A protein surface that mixes charged side chains, greasy patches and exposed backbone poses a chemical problem: a binder must cover the nonpolar parts while compensating the polar groups for the water they lose. Here the surface belongs to a HAD family hydrolase from Bullifex, possibly a single domain of it, and the binder is a nanobody. All structures and binding effects below are computed, not observed.

Target: MGFLSDNKIKAVCFDIDGTLYPKYETHIYLLKAAIAHPIFSYRYNKMRGEIRRMDKINPVPATSLAEFRKRESRLIYGKEIEDYEKRYNSFMYEPWCRYDKKLTRFDNLIELLDKLKANGYMIGFLSDFPLGNKLEVLGVESYASFASSTEDYGTLKPNGTPFFKMAEAMGVEPKEILYVGDSYSKDVVGSKNAGLSSVMITNKKGSYPLADIVIKNYMELMERLF

Starting nanobody: QVQLVESGGGVVQPGRSLRLSCAASGSVFYLYGMGWYRQAPGKQRELVASIRVRSGTTNYADSVKGRFTISRDNSKNTMYLQMNSLKPEDTAVYYCYATDSLISPGTLRDDYAYWGQGTQVTVSS

The predicted pose of the binder on its target:
Amino acid sequence: MGFLSDNKIKAVCFDIDGTLYPKYETHIYLLKAAIAHPIFSYRYNKMRGEIRRMDKINPVPATSLAEFRKRESRLIYGKEIEDYEKRYNSFMYEPWCRYDKKLTRFDNLIELLDKLKANGYMIGFLSDFPLGNKLEVLGVESYASFASSTEDYGTLKPNGTPFFKMAEAMGVEPKEILYVGDSYSKDVVGSKNAGLSSVMITNKKGSYPLADIVIKNYMELMERLF
Amino acid sequence: QVQLVESGGGVVQPGRSLRLSCAASGSVFYLYGMGWYRQAPGKQRELVASIRVRSGTTNYADSVKGRFTISRDNSKNTMYLQMNSLKPEDTAVYYCYATDSLISPGTLRDDYAYWGQGTQVTVSS
């Protein structure tokens, strides 16, 4: 008996960056952006941390991507500036979410996704960044019943609202979702506080008390799930 | 926000063609998918066709496969629906939609997408 059947799971959902492929493959683009725009890069990262801190304690009602961009502008510039979206696209979307990037997915991910689909489990993806073409480049888009950025709901992990919106969109209860991520503070804390089951994927030793499963790779995950 | 403006609807005879357009403006950089729904009087809104903004991957309802073609001009953020061999049962208001997320068509809700106001297509002799 495996975790999925024992816990009546209906959907298995994944973070993207650092979960489906190694983060270092995209960090070079962020470094180039930071070198080209050092002040904006600092303010942008500080703003993201501020949002996570503010929203972590209090679940917020879902809003929209448009409202999230206004919120970014207010936190970075003290007001809503008209050309914020152009600045954001030039800094973040172009270098981070380009469709021509090559990404090398972790071993056995496709075998896991094939087995999940063959056994009738729904598959989803939830990222703190715009999706761009990453799912297509990783060869996993066709598996998805759901894929979204948390920004589309006006917040970031570990806030629970994006997890509730994911469950709603997939037609399942939060307790019927297993969420796989590589960040304890964002993925594990966020999913568990929203009532999901949670997998921490990591090679680092440490304490992960909220994670239902801790694994190093997708072969280990398959052994635990089935 | 994303604004969607449809055009190209009209009245045509059976067997003729129409081309619908949907121009997207606003926060279009993040769009993941676009497509067309239609609604005939007294019927539920139904999916006609969808397209992935970046990959160009398309999907069609069985009732229109082989007759309708969805396409997109990425440089203009404009989506098209070429409707050939039109039948009276294609008469409906055609709505374009766009979304920032991948959501399966069977679970797409009004609050998960941006919608146009619709354009009337009438196929009659």
């Amino acid at each position: 008996m495996g975790f999925l059947s024992d816990n009546k799971i209906k959907a298995v959902c994944f973070d993207i960056d650092g979960t489906l492929y190694p983060k270092y493959e995209t960090h070079i683009y962020l470094l180039k952006a930071a070198i080209a725009h050092p002040i904006f890069s600092y303010r942008y990262n500080k703003m993201r941390g501020e949002i996570r801190r503010m929203d972590k304690i209090n679940p917020v009602p879902a809003t929209s991507l448009a409202e999230f961009r206004k919120r970014e502008s207010r936190l970075i510039y003290g007001k809503e500036i008209e050309d914020y979206e152009k600045r954001y696209n030039s800094f973040m979307y172009e270098p981070w979410c380009r469709y021509d990037k090559k990404l090398t997915r972790f071993d056995n991910l496709i075998e896991l996704l094939d087995k999940l689909k063959a056994n009738g489990y729904m598959i989803g993806f939830l990222s703190d960044f715009p999706l761009g073409n990453k799912l297509e480049v990783l060869g996993v888009e066709s598996y998805a019943s759901f894929a979204s950025s948390t920004e589309d709901y006006g917040t970031l992990k570990p806030n629970g609202t994006p997890f509730f919106k994911m469950a709603e969109a997939m037609g399942v209860e939060p307790k019927e979702i297993l969420y796989v991520g590589d960040s304890y503070s964002k993925d594990v804390v966020g999913s568990k506080n929203a009532g999901l089951s949670s997998v921490m994927i990591t090679n680092k030793k440490g304490s992960y008390p909220l994670a239902d499963i801790v694994i190093k790779n997708y072969m280990e995950l398959m052994e635990r799930l089935f | 926000q994303v604004q969607l403006v449809e055009s190209g609807g009209g009245v045509v005879q059976p067997g003729r063609s129409l081309r619908l357009s949907c121009a997207a403006s606003g926060s279009v950089f993040y769009l993941y998918g676009m497509g067309w729904y239609r609604q005939a009087p007294g019927k539920q809104r139904e999916l006609v066709a969808s397209i992935r903004v970046r990959s160009g991957t398309t999907n069609y309802a069985d009732s229109v496969k082989g007759r309708f073609t969805i396409s997109r001009d990425n440089s203009k953020n404009t989506m098209y629906l070429q409707m050939n061999s039109l039948k009276p049962e294609d008469t409906a208001v055609y709505y374009c939609y766009a979304t920032d997320s991948l959501i399966s068509p069977g679970t797409l809700r009004d609050d998960y997408a941006y919608w146009g106001q619709g354009t009337q297509v009438t196929v009659s002799s």

Numbering runs sequentially along each chain rather than by an antibody scheme. The nanobody approaches with its loops CDR1, CDR2 and CDR3. Each round makes replacements in the working design, the best nanobody so far.

Round 1. Would R to N at position 52 be preferred over the starting design for engaging the target?

Prediction: No, the starting design is expected to bind better and stays. Its CDR2 residue R52 forms a salt bridge with target E141. Asparagine is shorter and neutral, so losing that pairing may explain why the variant has no reliable placement.

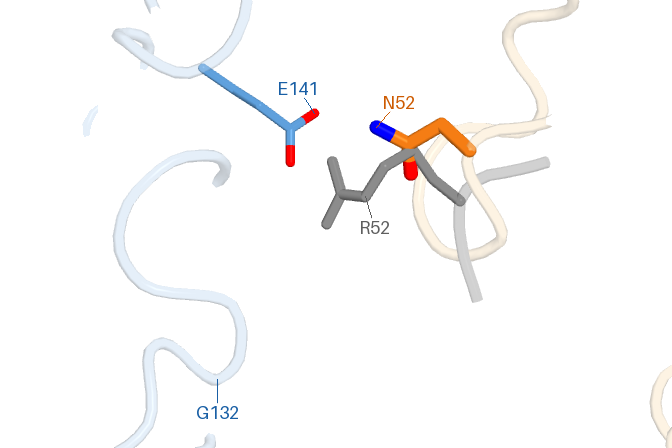
R to N at position 52 near target G132 and E141, with the old side chain gray, the new one orange and target residues blue. The close-ups each come from a single predicted structure, whose polar contacts are dashed; only those that persist from model to model count as bonds in the text.

Round 2. Is F to R at position 29 predicted to improve on the working design?

Prediction: No, a step backward. In CDR1, F29 rests against target N89, Y93 and E94. With arginine the binding arrangement becomes uncertain, suggesting that a flexible, charged chain substitutes poorly for the ring.

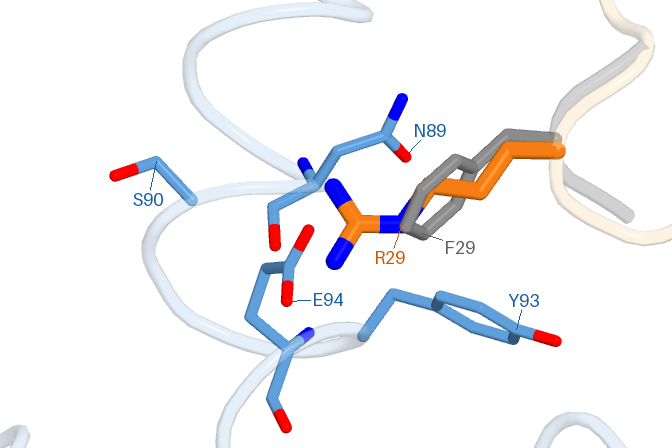
F to R at position 29, overlaid on the earlier pose, near target N89, Y93 and E94.

Round 3. Tighter or looser predicted binding after R to G at position 54?

Prediction: Much tighter, and this becomes the working design. CDR2 residue R54 lies against target G132, whereas glycine makes no lasting contact. The gains appear elsewhere: binder Y32 settles against target E141, binder D111 forms a salt bridge with target K165, and binder Y112 meets target Y153. The nanobody may seat itself differently, but the local contacts do not explain why.

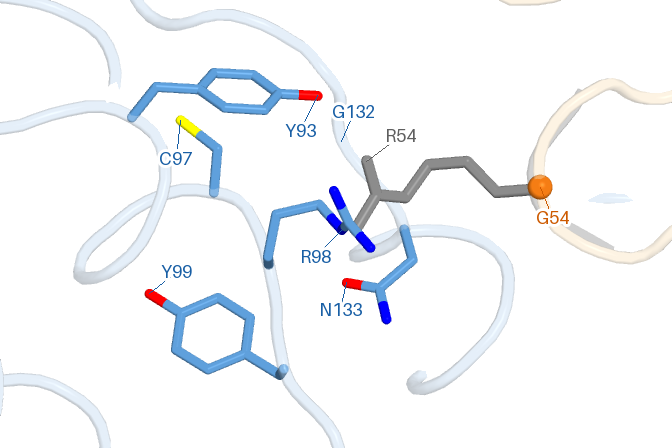
R to G at position 54, near target R98, G132 and N133.

Round 4. Would L to W at position 102 be preferred over the working design?

Prediction: No, the working design is expected to bind far better. In CDR3, L102 fits among target E141, A144, F146 and A147, and its backbone hydrogen-bonds to that of A147. Tryptophan yields no dependable complex, perhaps because its large rings cannot fit beside this target strand.

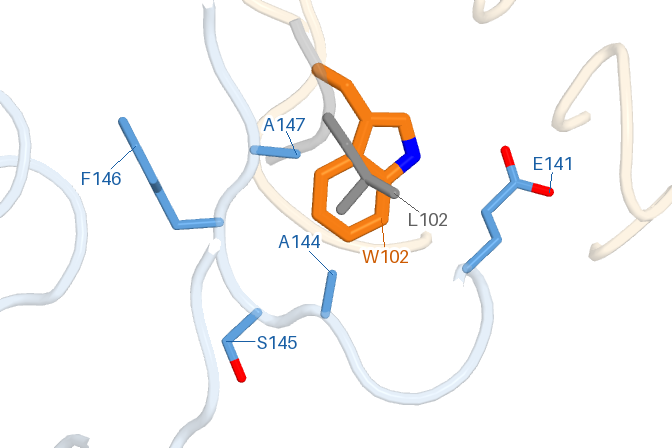
L to W at position 102, near target E141, A144, F146 and A147.

Round 5. Is F to N at position 29 predicted to be an improvement?

Prediction: No, a long step backward. Binder F29 covers target N89 and Y93, while the asparagine variant cannot be placed with confidence. As with arginine, a polar side chain seems a poor match for a spot beside an aromatic ring.

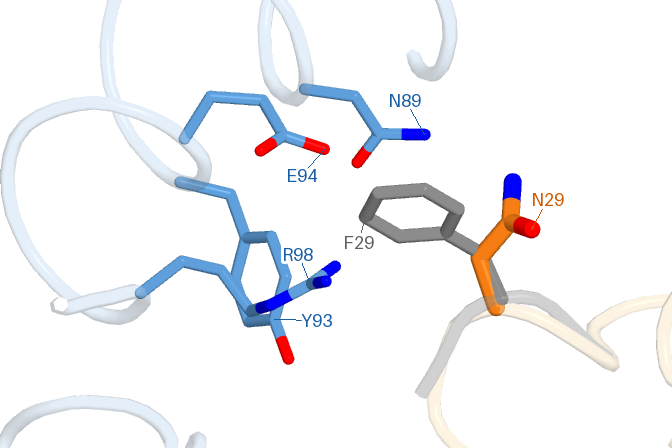
F to N at position 29, overlaid on the earlier pose, near target N89 and Y93.

Round 6. Tighter or looser predicted binding after D to H at position 100?

Prediction: Tighter, and the replacement is kept. CDR3 residue D100 holds a negative charge near target D152. Histidine, usually neutral, probably relieves that repulsion, and it touches target L65. Binder F29 gains a backbone hydrogen bond to target Y93 and binder Y30 reaches target P130, although binder R52 loses a hydrogen bond to the backbone of target G132.

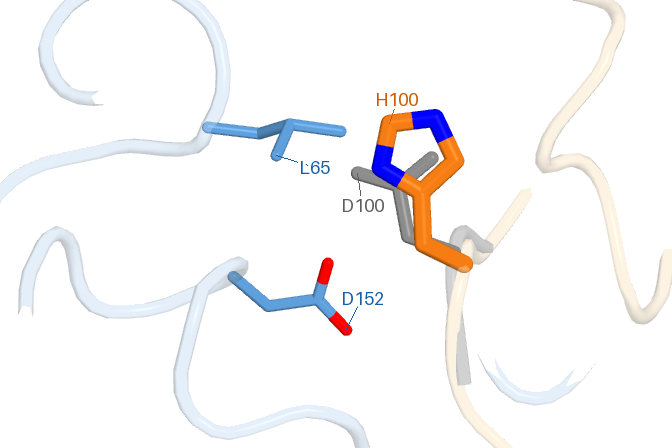
D to H at position 100, near target L65 and D152.

Round 7. Would a variant with F to G at position 29, Y to M at position 32 and L to H at position 102 be preferred?

Prediction: No, the working design is expected to bind far better, and the variant finds no convincing placement. Glycine removes the ring beside target Y93, methionine lacks the hydroxyl that CDR1 residue Y32 offers target E141, and histidine puts a polar ring in leucine's niche. Their separate costs are unknown.

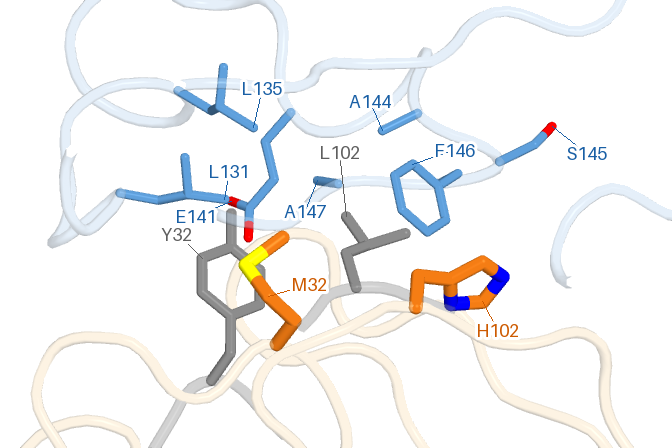
L to H at position 102 and Y to M at position 32, near target L131, E141 and A147.

Round 8. Are S to Y at position 55, S to V at position 101 and L to Q at position 102 together predicted to be an improvement?

Prediction: No, a large setback. Beforehand, binder S55 hydrogen-bonds through its backbone to target E136, while binder S101 touches target S148 and binder L102 lies along the same strand. The variant's position is unresolved. Added bulk at either serine or glutamine's polarity could be responsible.

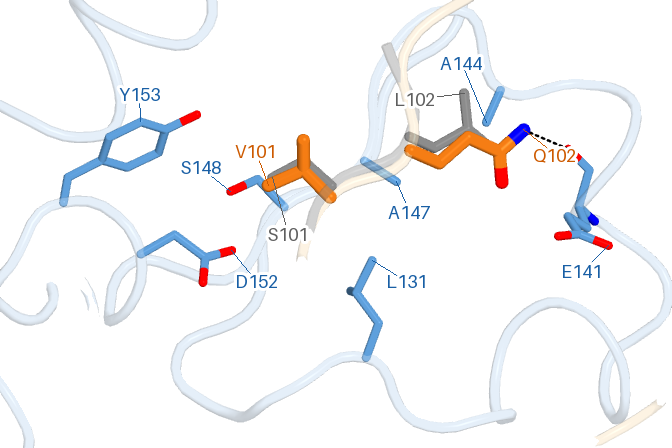
L to Q at position 102 and S to V at position 101, near target E141, A147 and S148.

Round 9. Tighter or looser predicted binding after P to L at position 105?

Prediction: Looser. CDR3 residue P105 has no persistent partner, whereas leucine reaches target M170. Binder R52 also gains a salt bridge to target E136, but binder L102 loses touch with target F146. Proline's rigidity may support a loop shape worth more than the new contacts.

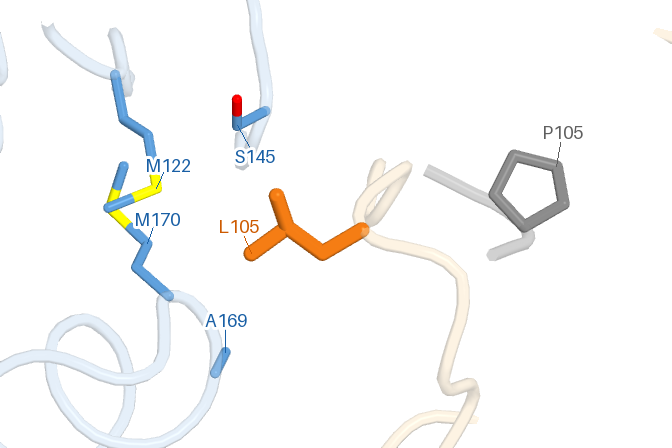
P to L at position 105, with the old binder overlaid on the new pose, near target A169 and M170.

Round 10. Would a variant with Y to F at position 32, L to R at position 102 and D to N at position 111 be preferred?

Prediction: No, modelled binding strongly favors the working design. Binder F32 still touches target L131 and E141 but cannot hydrogen-bond to the latter. Binder R102 keeps the backbone pairing with target A147 and bonds to the backbone of A144, yet loses target E141 and F146. Neutral binder N111 gives up the salt bridge to target K165. Any of these losses may contribute.

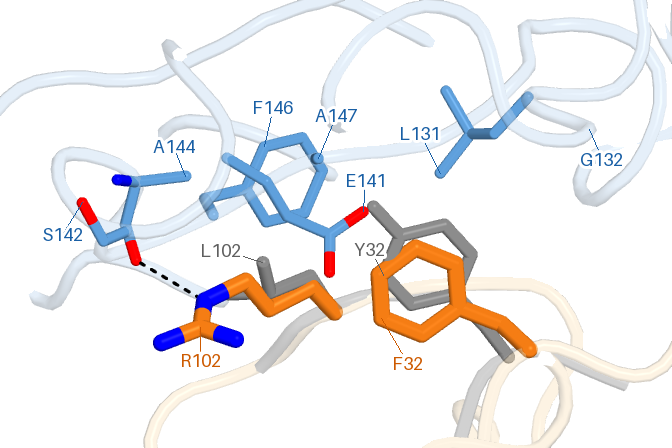
L to R at position 102 and Y to F at position 32, near target L131, E141, A144 and A147.

Round 11. Is Y to I at position 30 predicted to improve on the working design?

Prediction: No, a major step backward. CDR1 residue Y30 nestles among target L65, E85, Y88, Y93 and P130, with hydrogen bonds to R69 and N89. Isoleucine leaves no trustworthy arrangement, suggesting that hydrophobicity alone cannot replace tyrosine's reach, flat ring and hydroxyl.

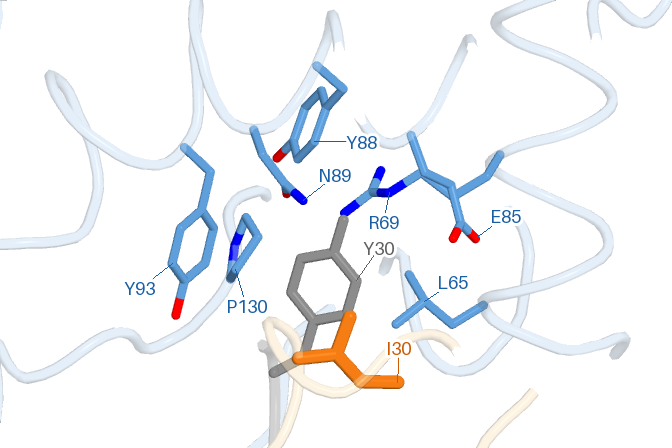
Y to I at position 30, near target L65, R69, Y88, N89 and Y93.

Round 12. Tighter or looser predicted binding after Y to H at position 32, L to V at position 102 and Y to K at position 112?

Prediction: Much looser. Binder H32 trades target E141 for G132. The shorter binder V102 retains only target A147. Binder K112 keeps target Y153 and bonds to the backbone of D152, but forfeits tyrosine's contacts with target K165, E168 and A169. Binder Y30 also loses target L65 and R69. New hydrogen bonds from binder Q1 and R52 apparently cannot offset such widespread losses.

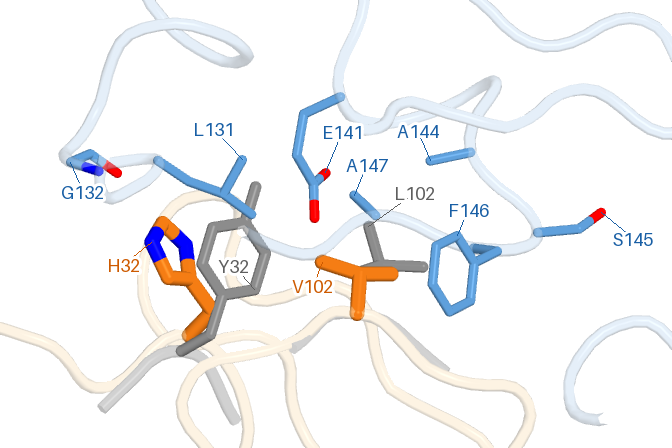
L to V at position 102 and Y to H at position 32, near target L131, G132, E141 and A147.

Round 13. Would a variant with G to R at position 54, I to F at position 103 and S to T at position 104 be preferred?

Prediction: Yes, it is expected to bind better, and all three replacements are kept. Binder F103 preserves isoleucine's contact with target F146 and adds A169. Binder T104 keeps the backbone pairing with target S145 but loses serine's additional hydrogen bond. Restored binder R54 touches target N133, though near the like-charged target R98. Binder Y30 loses its bond to target R69, and binder R109 its salt bridge to target E168. Broader nonpolar coverage may outweigh these costs, but no single replacement can be credited.

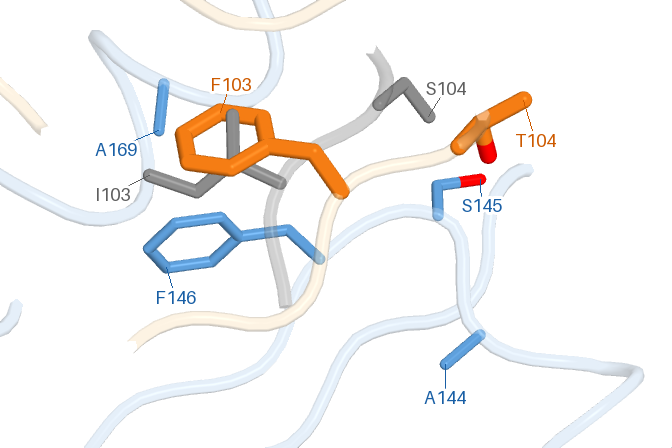
I to F at position 103 and S to T at position 104, near target S145, F146 and A169.

Round 14. Are S to Y at position 55, H to K at position 100 and L to N at position 102 together predicted to be an improvement?

Prediction: No, a steep decline, with no well-defined complex. Binder S55 only grazes target E136 and E141, and binder H100 only brushes target L65, L131 and D152. Losing the closely fitted L102 is a plausible cause, though the added bulk and charge may also matter.

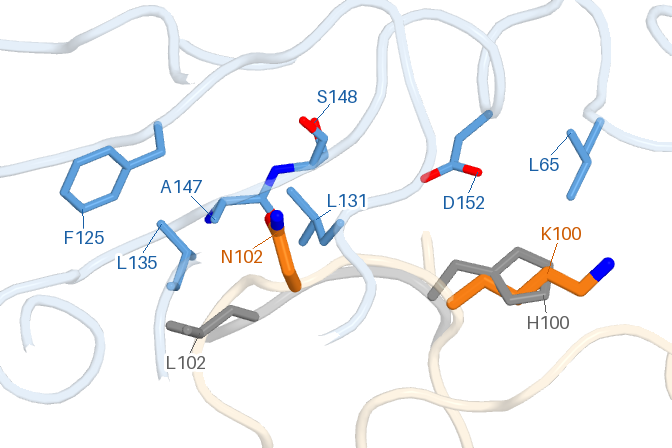
L to N at position 102 and H to K at position 100, overlaid on the earlier pose, near target L131, A147 and D152.

Round 15. Tighter or looser predicted binding after S to R at position 27?

Prediction: Looser. CDR1 residue S27 hardly reaches target E85, while arginine forms a salt bridge with it and lies against target L65 and A66. Binder R54 also gains contact with target G132. These seemingly useful contacts do not explain the result.

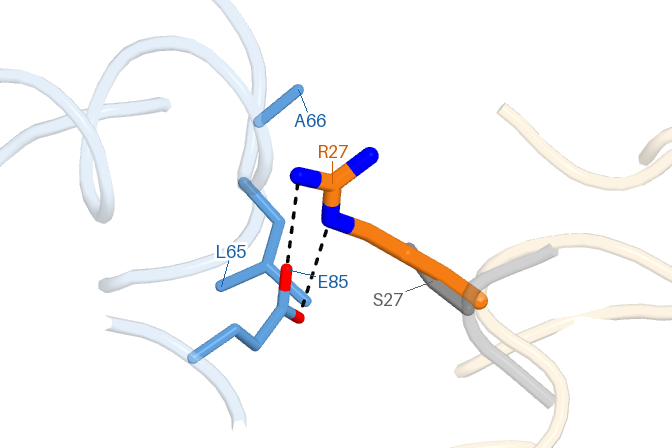
S to R at position 27, near target L65, A66 and E85.

Round 16. Would S to F at position 27 be preferred over the working design?

Prediction: No, the working design is expected to bind far better. The nanobody adopts a different pose, with F27 skimming target E94 instead of sitting near E85. Together with the arginine result, this suggests that the position tolerates bulk poorly.

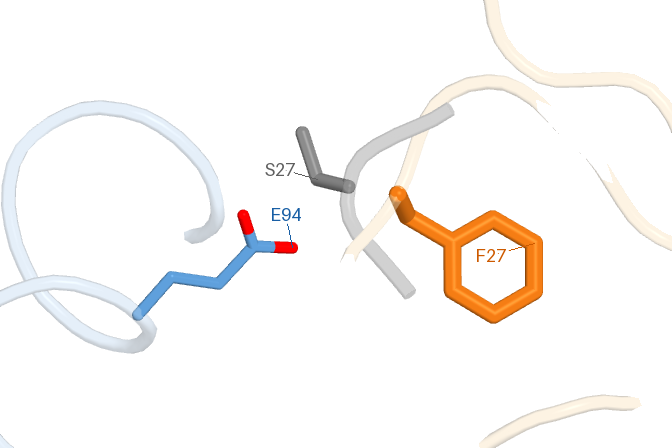
S to F at position 27, with the old binder overlaid on the new pose, near target E94.

The best design overall comes from round 13. It has a confidently modelled interface and is predicted to bind far better than the start. It carries D to H at position 100, I to F at position 103 and S to T at position 104, with position 54 back to arginine.

Final nanobody: QVQLVESGGGVVQPGRSLRLSCAASGSVFYLYGMGWYRQAPGKQRELVASIRVRSGTTNYADSVKGRFTISRDNSKNTMYLQMNSLKPEDTAVYYCYATHSLFTPGTLRDDYAYWGQGTQVTVSS

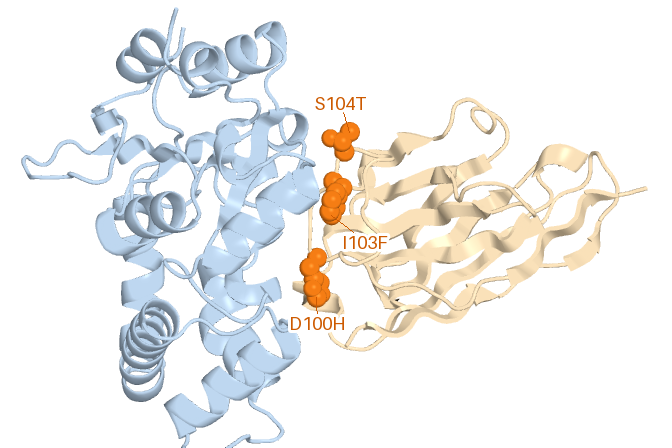
The final complex, with the target pale blue, the binder pale orange and side chains that differ from the start as orange spheres.

The predictions favor an aromatic CDR1: F29 beside target Y93, Y30 among target L65, Y88 and Y93 with polar partners in reach, and probably Y32 bonding to target E141. In CDR2, they favor positive R52 against that same glutamate. Position 54 is less settled, since glycine helps alone but arginine returns in a better combination.

In CDR3, they favor backbone pairing with target S145 and A147, a medium-sized nonpolar leucine at 102, histidine over aspartate at 100, and proline at 105. Aromatic F103 and Y112 cover target F146 and A169, though neither is tested alone. Every variant lacking L102 fares far worse, but only tryptophan isolates that position.

The predictions discourage bulk at 27, polar replacements at 29, loss of the tyrosine at 30 and negative charge facing target D152. They also caution that an added contact, even a salt bridge, need not improve a design.